# Study questions on an antibody interface with a signal recognition particle protein

How does a binder hold a surface that is greasy and charged at once? The target is the signal recognition particle protein from Hyphomicrobiales, possibly one domain of it. Its site is mostly helical: Met, Phe, Ala and Val side chains want cover from water, while Asp, Gln and Asn among them lose out if buried without a polar partner. The binder is an antibody Fv with a heavy chain (H:) and a light chain (L:). Residues with a prefix are the binder's; those without are the target's. Numbering runs sequentially along each chain.

The structures and binding effects described here are all computed predictions; none has been measured in a laboratory.

Target sequence: MNKLVMIGMTFLLLGANAQAQDFEMMQLAQNLGDVLASEEPCGLTYDQDAIAAFIADKVPADDMGFNSDLSTMTMGASYMFANMSGSQKTAHCAQTERVAKSYGFIQ

Starting design, the first baseline: VH: EVQLVESGGGVVQPGGSLRLSCAASGFPFEFFMMSWIRQAPGKGLEWVSGISFGRGIGYYRDSVKGRFTISRDNSRKTLYLQMNSLRAEDTAVYYCARQMQGLFFPPFLSYWGQGTTVTVSS VL: DIVMTQTPLSLPVTPGEPASISCRSNQDLTAEFFGFYLEWYLQKPGQSPRLLIYKVSYRASGVPDRFSGSGAGTDFTLRISRVEAEDVGVYYCMQRKKAPPTFGQGTKVDIK

Predicted complex (target, then binder):
């Protein structure tokens, strides 16, 4: 096996992993945006250092689009929340509290 | 009421091009991820492409990557699929679908259009 | 790509009896928090697909409670407790853990 063949194979594998990683980051931005948008309306108070640590742990340092995706998803989640009935808000906030605890944002 | 209406299907020769459109209404389009799913005659469902919210980053299945381009115009509330270098295996009904916003892995394809038919034949 | 395998591919049923569809993934579908990246869709004859079940076991809005989902890891099941004539169609499982999202081959449910 010459060096060119080995380099070519490595490059192809890295490209596939990058696309899969981007898809997972998009889904994370969506879920996290829902949790963050619900902090104030649900009467929750998150640990800001815990949020930063969660992002540092889950999001690759070279993912330049994550913060923009998160900001957009947070805005969309705020729209959805504003359009909920009182009972829907109550159920949503109960679930948000469970998620926020699971993420370590609250005790 | 959420509505998704696909258009732009037709008959085209191999190597040709088509542009599909999906007109969206009843929701703030720019905050939602969108997908194209296709179904060849007598076959199962196949996810083709998706686009993130906002300005949009496109994702593609390998067999269409480089030939298809997904895009969105948020001011017109319209999703597009530009299909180039079409092949016989691209013959299918193409569905536009909206991803749900929500907590904890919201439903991925919660609203579907009626579909538009693409036929690639000589 | 994650491969989703459904069994059976064809399921003749008698109205009033239970039915069961199996879906197997070649990779673990565990979501880091609260469940698995697994959904079920139904396409009735002549219609667009419709979401039935998400997160393995949560019914979508308007889905009757005779439909239920279960499973973990790589093995998942859709159950219909009492099949009705309106349940005829093709059922698909789908994973959304990794790009590209992939569907099973479909299970065609028909009346005997």
């Amino acid at each position: 096996m010459n060096k060119l063949v080995m380099i070519g194979m490595t490059f192809l594998l890295l490209g596939a992993n990058a696309q899969a990683q981007d898809f997972e980051m998009m889904q994370l931005a969506q879920n996290l945006g829902d949790v963050l948008a619900s902090e104030e309306p649900c009467g929750l108070t998150y640990d800001q250092d815990a949020i930063a640590a969660f992002i540092a742990d889950k999001v690759p340092a070279d993912d330049m689009g994550f913060n923009s995706d998160l900001s957009t998803m947070t805005m969309g989640a705020s729209y959805m929340f504003a359009n909920m009935s009182g009972s829907q808000k109550t159920a949503h906030c109960a679930q948000t509290e469970r998620v926020a605890k699971s993420y370590g944002f609250i005790q | 009421e959420v509505q998704l209406v696909e258009s732009g299907g037709g008959v085209v020769q191999p190597g040709g091009s088509l542009r599909l459109s999906c007109a969206a209404s009843g929701f703030p389009f720019e905050f939602f991820m969108m997908s194209w799913i296709r179904q060849a005659p007598g076959k199962g469902l196949e996810w083709v492409s998706g686009i993130s919210f906002g300005r949009g980053i496109g994702y593609y299945r390998d067999s269409v990557k480089g030939r298809f381009t997904i895009s969105r115009d948020n001011s017109r509330k319209t999703l597009y699929l530009q299909m180039n270098s079409l092949r016989a295996e691209d013959t299918a009904v193409y569905y536009c679908a909206r991803q749900m916003q929500g907590l904890f892995f919201p439903p991925f394809l919660s609203y579907w259009g009626q579909g538009t038919t693409v036929t690639v034949s000589s | 790509d994650i491969v989703m395998t459904q069994t059976p591919l064809s399921l003749p049923v008698t109205p009033g009896e239970p039915a069961s569809i199996s879906c197997r993934s070649n990779q673990d579908l565990t979501a880091e928090f609260f469940g698995f990246y697994l959904e079920w869709y139904l396409q009735k004859p002549g219609q667009s697909p419709r979401l039935l079940i998400y997160k393995v076991s949560y019914r979508a809005s308007g889905v009757p409670d005779r439909f239920s989902g279960s499973g973990a890891g790589t093995d998942f099941t859709l159950r219909i407790s009492r099949v009705e004539a309106e349940d005829v169609g093709v059922y698909y499982c789908m994973q959304r853990k990794k790009a590209p999202p992939t569907f099973g081959q479909g299970t065609k449910v028909d009346i005997k």

Each round tests its edits on the current baseline, which changes only when the prediction improves.

1. May I ask whether H:F53P, in CDR-H2, reduces how well the binder holds the target? No, the hold is predicted to become firmer, and the edit joins the baseline. H:Phe53 packs against Asp69, Thr72 and Met73; H:Pro53 keeps Thr72 and Met73 but leaves Asp69. Nearby, H:Met33 gains Met73 while H:Gln101 loses Met80. Perhaps a compact, rigid proline suits this spot better than a large ring placed partly against a charged residue.

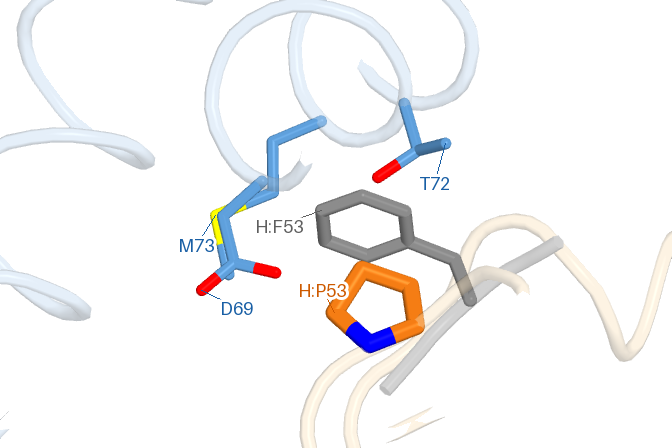
H:F53P beside Asp69, Thr72 and Met73, with the old side chain gray, the new one orange and the target's residues blue. Throughout, dashed lines are the polar contacts of just the one model drawn; the text counts only contacts that most of the models share.

2. Would H:S52T + H:G102V + H:F104Y strengthen the grip? No, predicted binding stays roughly where it was, and the baseline is kept. H:Thr52 still packs on Met26 but loses the hydrogen bond H:Ser52 makes to Asp69. H:Val102 packs on Met80, which H:Gly102 only grazes. H:Tyr104 keeps the broad packing of H:Phe104 on Asp34, Val35, His92, Gln95, Thr96 and Val99, and trades a backbone hydrogen bond to Asp34 for a hydrogen bond to Thr96. The gains and losses may simply cancel.

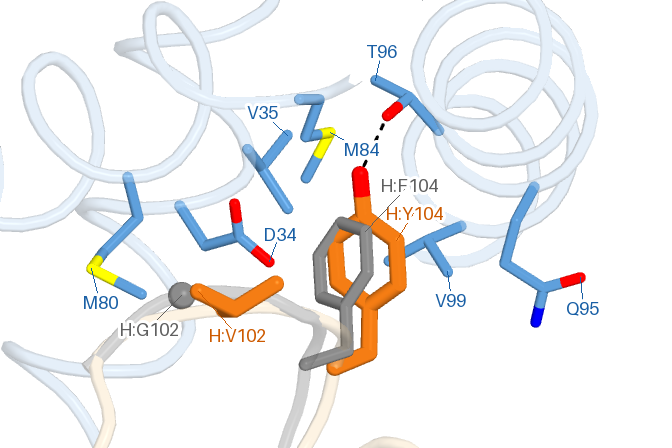
H:F104Y and H:G102V, with Asp34, Val35, Met80, Met84, Gln95, Thr96 and Val99.

3. Choose one label for H:S52H + L:F33L + L:K98G: beneficial, detrimental or neutral. Neutral, by prediction, so the baseline stands. H:His52 packs on Met26 and Asp69, replacing the serine's hydrogen bond to Asp69 with packing. In CDR-L1, L:Phe33 lies on Ser102 and Tyr103, whereas L:Leu33 lies on Val99 and Ser102. L:Gly98 gives up only the lysine's faint contact with Phe23 and Glu24. One greasy side chain replaces another at L:33, which may be why little is lost there.

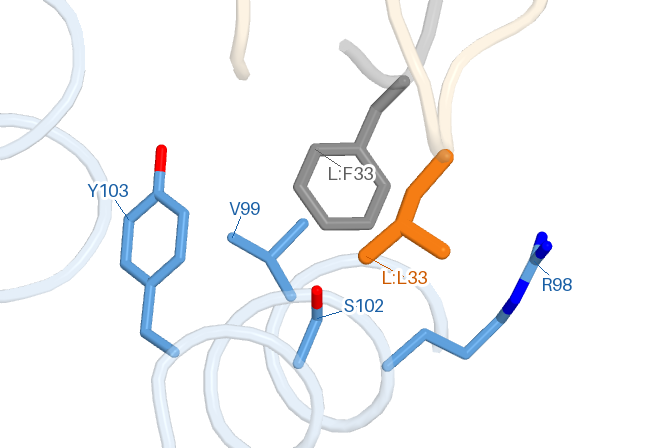
L:F33L, with Arg98, Val99, Ser102 and Tyr103.

4. Is complex formation with the target favoured or disfavoured by H:F108Y + L:P101F? Favoured, according to the prediction, and both edits enter the baseline. The binder settles into a shifted pose. H:Phe108 packs on Phe23, but H:Tyr108 packs on Met80 instead; L:Phe101 stays on Phe23, as L:Pro101 does. H:Arg55 now forms a salt bridge with Asp69 and H:Phe27 reaches Tyr79, while H:Gln99 loses its hydrogen bond to Gln30. An aromatic ring at L:101 is a plausible match for Phe23, but the two edits cannot be credited separately.

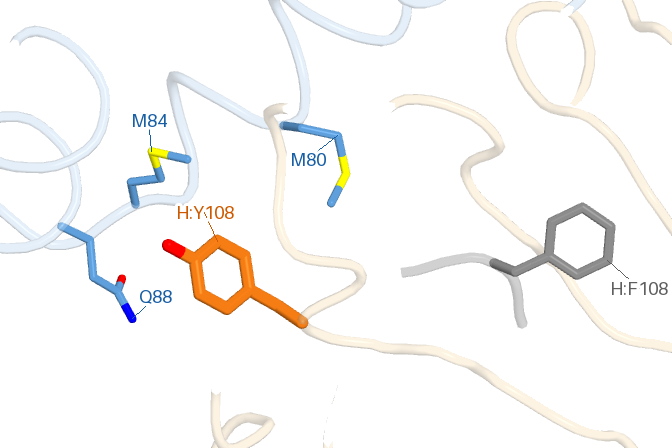
H:F108Y, with the old binder laid onto the new pose, beside Met80, Met84 and Gln88.

5. Does H:I57R + H:G58L + H:F105V reduce how well the binder holds on? Yes, the hold is predicted to be reduced, so none of the three is kept. H:Arg57 gains salt bridges with Asp22, Asp63 and Asp69, yet H:Arg55 loses its own salt bridge with Asp63 and its packing on Asp69. H:Leu58 finds no lasting contact. H:Phe105 packs on Asp34, Ala77, Met80, Phe81, Met84 and His92; H:Val105 only brushes Asp34 and Met84. That lost greasy cover is a likely cause, though the round does not isolate it.

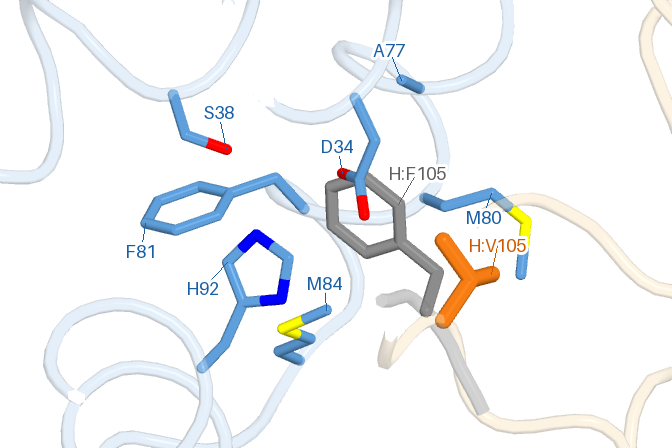
H:F105V, with Asp34, Ser38, Ala77, Met80, Phe81, Met84 and His92.

6. Would H:M100Y, in CDR-H3, strengthen how the binder grips the target? Yes, stronger binding is predicted, and the tyrosine is carried forward. H:Met100 makes only glancing contact with Gln30, Asp34 and Met80. H:Tyr100 hydrogen-bonds to Gln30 and Asp34 and packs on Gln30 and Met80. Its mix of ring and hydroxyl probably suits a spot where polar and greasy residues sit side by side.

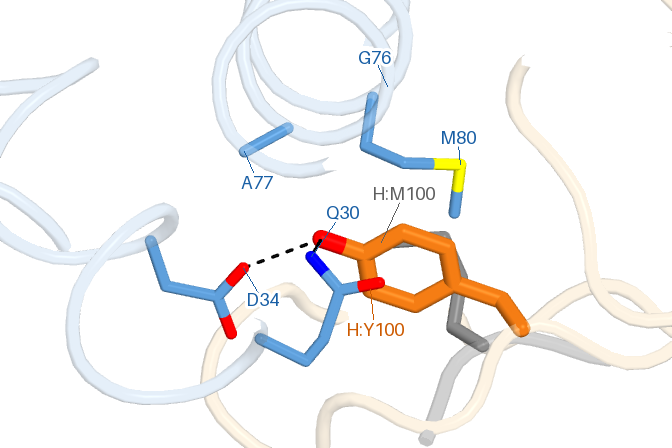
H:M100Y, with Gln30, Asp34, Gly76, Ala77 and Met80.

7. Which label fits L:E32I: beneficial, detrimental or neutral? Neutral is the prediction, and L:Glu32 remains. The glutamate has no lasting target contact in this baseline, and L:Ile32 merely grazes Tyr103. Elsewhere, H:Tyr59 gains a hydrogen bond to the backbone of Phe23 and L:Tyr37 gains one to Gln27, while H:Phe104 loses His92 and Gln95. A side chain with so little to touch probably has little to change.

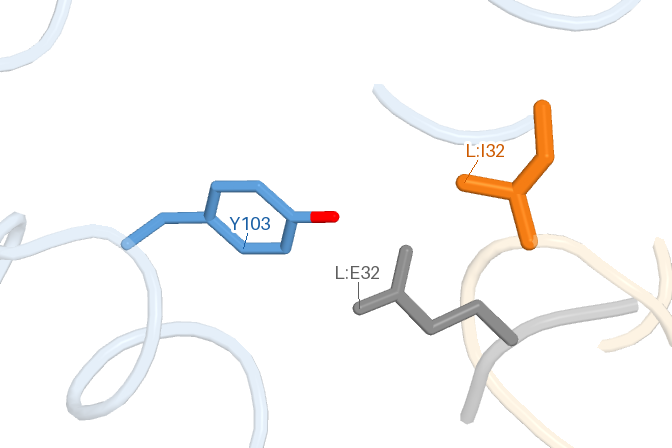
L:E32I, with Tyr103.

8. Is the complex favoured or disfavoured by H:G102I + H:P106K + L:A99Q? Disfavoured, the model predicts, and all three are dropped. H:Ile102 does gain packing on Asp34, Ala77, Met80 and His92. H:Lys106 makes only slight contact, as the proline does, and L:Gln99 stays on Phe23 like L:Ala99. Around them, H:Tyr100 swaps its hydrogen bond to Gln30 for one to the backbone of Ala77, H:Gln101 leaves Met26 and H:Phe104 leaves Asp34. The bulk of isoleucine may crowd its neighbours, but the edits were tested only together.

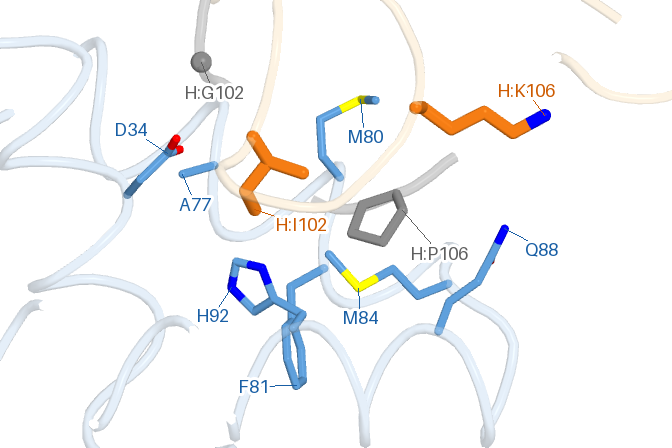
H:G102I and H:P106K, with the old binder laid onto the new pose, beside Asp34, Ala77, Met80, Phe81, Met84, Gln88 and His92.

9. Does H:F31Y + H:M33F + H:P107N loosen the binder's hold? No, a firmer hold is predicted, and all three edits join the baseline. The direct contacts hardly move: H:Tyr31 packs on Thr72, Met75 and Gly76 just as H:Phe31 does, and H:Phe33 stays on Met26 like H:Met33. H:Asn107 gives up a faint touch on Met80. H:Tyr59 gains a hydrogen bond to the backbone of Phe23. These contacts do not fully explain the improvement, nor show which edit matters.

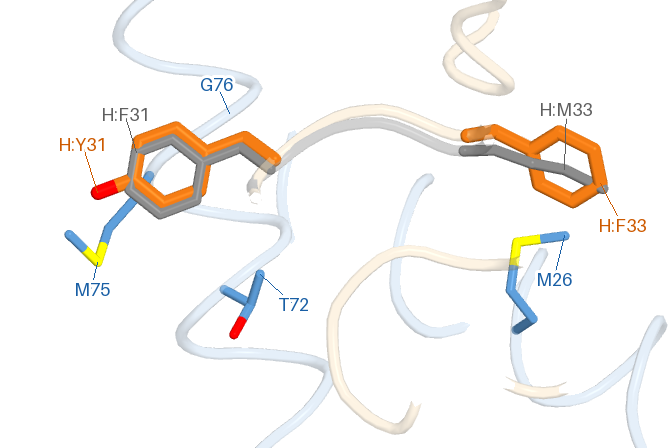
H:F31Y and H:M33F, with Met26, Thr72, Met75 and Gly76.

10. Would L:K97R strengthen the grip? No, binding is predicted to stay about the same, and L:Lys97 remains. The lysine only grazes Phe23, while L:Arg97 forms a salt bridge with Glu24. H:Leu103 also gains backbone hydrogen bonds to Asn31 and Asp34, but L:Phe33 loses Tyr103. The new charge pair may repay little more than the water both groups give up.

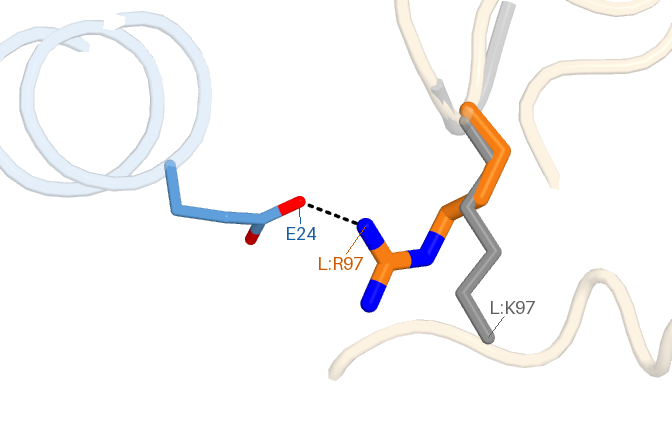
L:K97R, with Glu24.

11. Beneficial, detrimental or neutral: which describes H:Y100F + L:P100H + L:F101I? Detrimental, by prediction, and the baseline is unchanged. H:Phe100 packs on Gln30, Gly76, Ala77 and Met80 but loses the tyrosine's hydrogen bonds to Gln30 and Asp34. L:His100 loses a light touch on Gln19, and L:Ile101 loses the packing of L:Phe101 on Phe23. H:Tyr59 also lets go of the backbone of Asp22 and Phe23. Leaving Asp34 without its polar partner is a plausible cost, though the shares of the three edits are unknown.

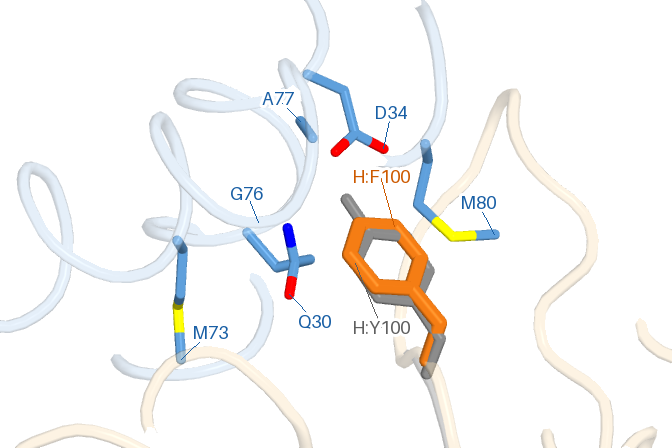
H:Y100F, with Gln30, Asp34, Met73, Gly76, Ala77 and Met80.

12. Does H:F104L favour or disfavour complex formation? Neither; the prediction is essentially unchanged, and H:Phe104 stays. H:Leu104 keeps the packing on Asp34, Val35 and His92, loses Val99 and adds a backbone hydrogen bond to His92. Leucine is greasy enough, it seems, to do most of the ring's work.

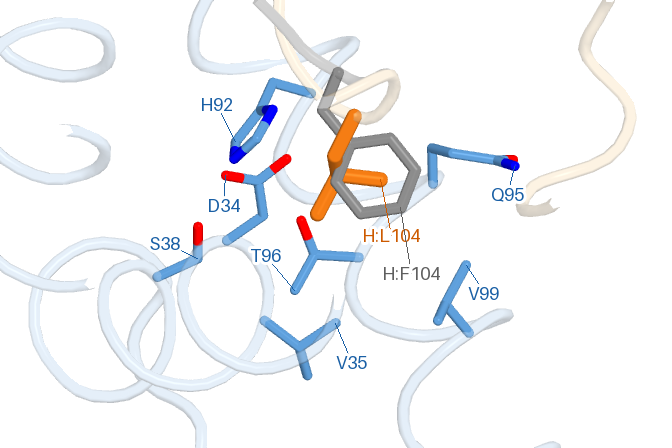
H:F104L, with Asp34, Val35, Ser38, His92, Gln95, Thr96 and Val99.

13. Is the hold reduced by H:P28F, in CDR-H1? No, it is predicted to be unaffected, and H:Pro28 is retained. Both H:Pro28 and H:Phe28 pack on Tyr79, and H:Tyr31 gains contact with it too. Either side chain apparently gives Tyr79 adequate cover.

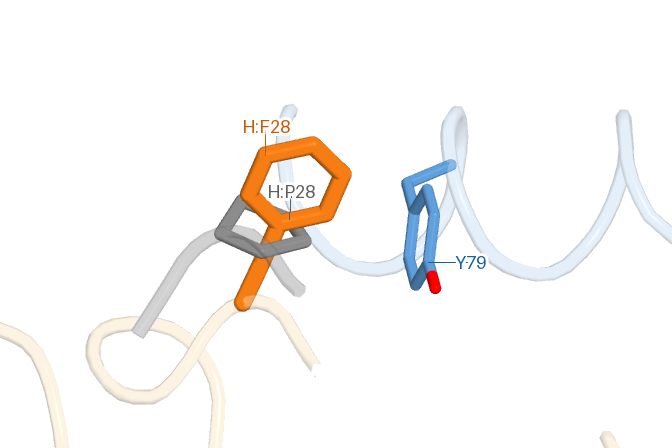
H:P28F, with Tyr79.

14. Would H:Y59G, in CDR-H2, strengthen the grip? No, it is predicted to weaken it by a large margin, and H:Tyr59 stays. The tyrosine packs on Gln19, Asp22 and Phe23 and hydrogen-bonds to the backbone of Asp22 and Phe23; H:Gly59 merely grazes Phe23. H:Tyr60 loses its backbone hydrogen bond to Gln19, and H:Gln101 loses Met26. With no side chain, glycine can supply neither the ring nor the hydroxyl.

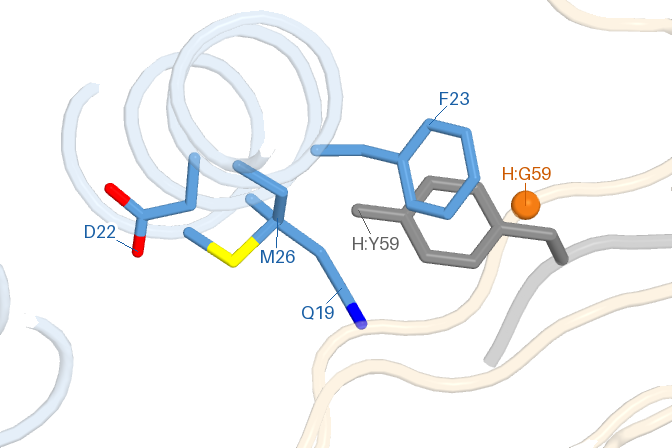
H:Y59G, with Gln19, Asp22, Phe23 and Met26.

The best design overall is the baseline left after round 14. It carries H:F31Y, H:M33F, H:F53P, H:M100Y, H:P107N, H:F108Y and L:P101F, and is predicted to bind far better than the start.

Final design: VH: EVQLVESGGGVVQPGGSLRLSCAASGFPFEYFFMSWIRQAPGKGLEWVSGISPGRGIGYYRDSVKGRFTISRDNSRKTLYLQMNSLRAEDTAVYYCARQYQGLFFPNYLSYWGQGTTVTVSS VL: DIVMTQTPLSLPVTPGEPASISCRSNQDLTAEFFGFYLEWYLQKPGQSPRLLIYKVSYRASGVPDRFSGSGAGTDFTLRISRVEAEDVGVYYCMQRKKAPFTFGQGTKVDIK

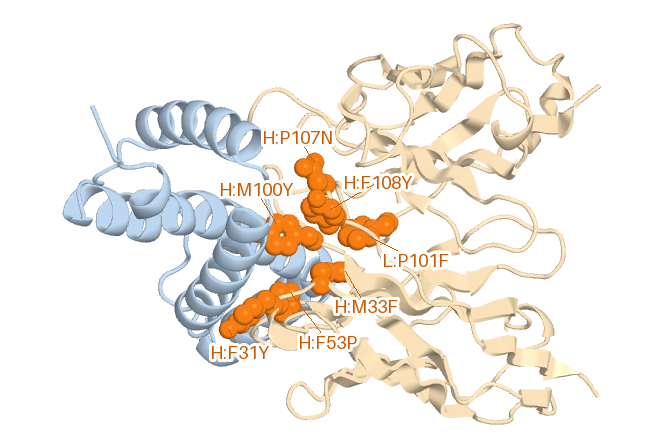
The whole final complex, target pale blue and binder pale orange, with side chains that differ from the start as orange spheres.

What does this target want from a binder? The predictions favor tyrosine at H:59, where removing the side chain costs most, and at H:100, where it improves on methionine by serving Gln30, Asp34 and Met80 together. They favor compact proline over phenylalanine at H:53. H:104 needs greasy bulk, but Phe, Tyr and Leu all seem to serve; H:28 accepts Pro or Phe, and L:33 probably Phe or Leu. H:Arg55 pairs with Asp63 and Asp69 in the final model, so it looks worth keeping, though it was never edited. More tentatively, because edits came together, large aromatics look right at H:105, over Ala77, Met80 and Phe81, and at L:101, against Phe23. Avoid stripping H:59, and be wary of shrinking H:105, putting isoleucine at H:102, or adding charge near H:Arg55. New contacts alone do not guarantee a predicted gain.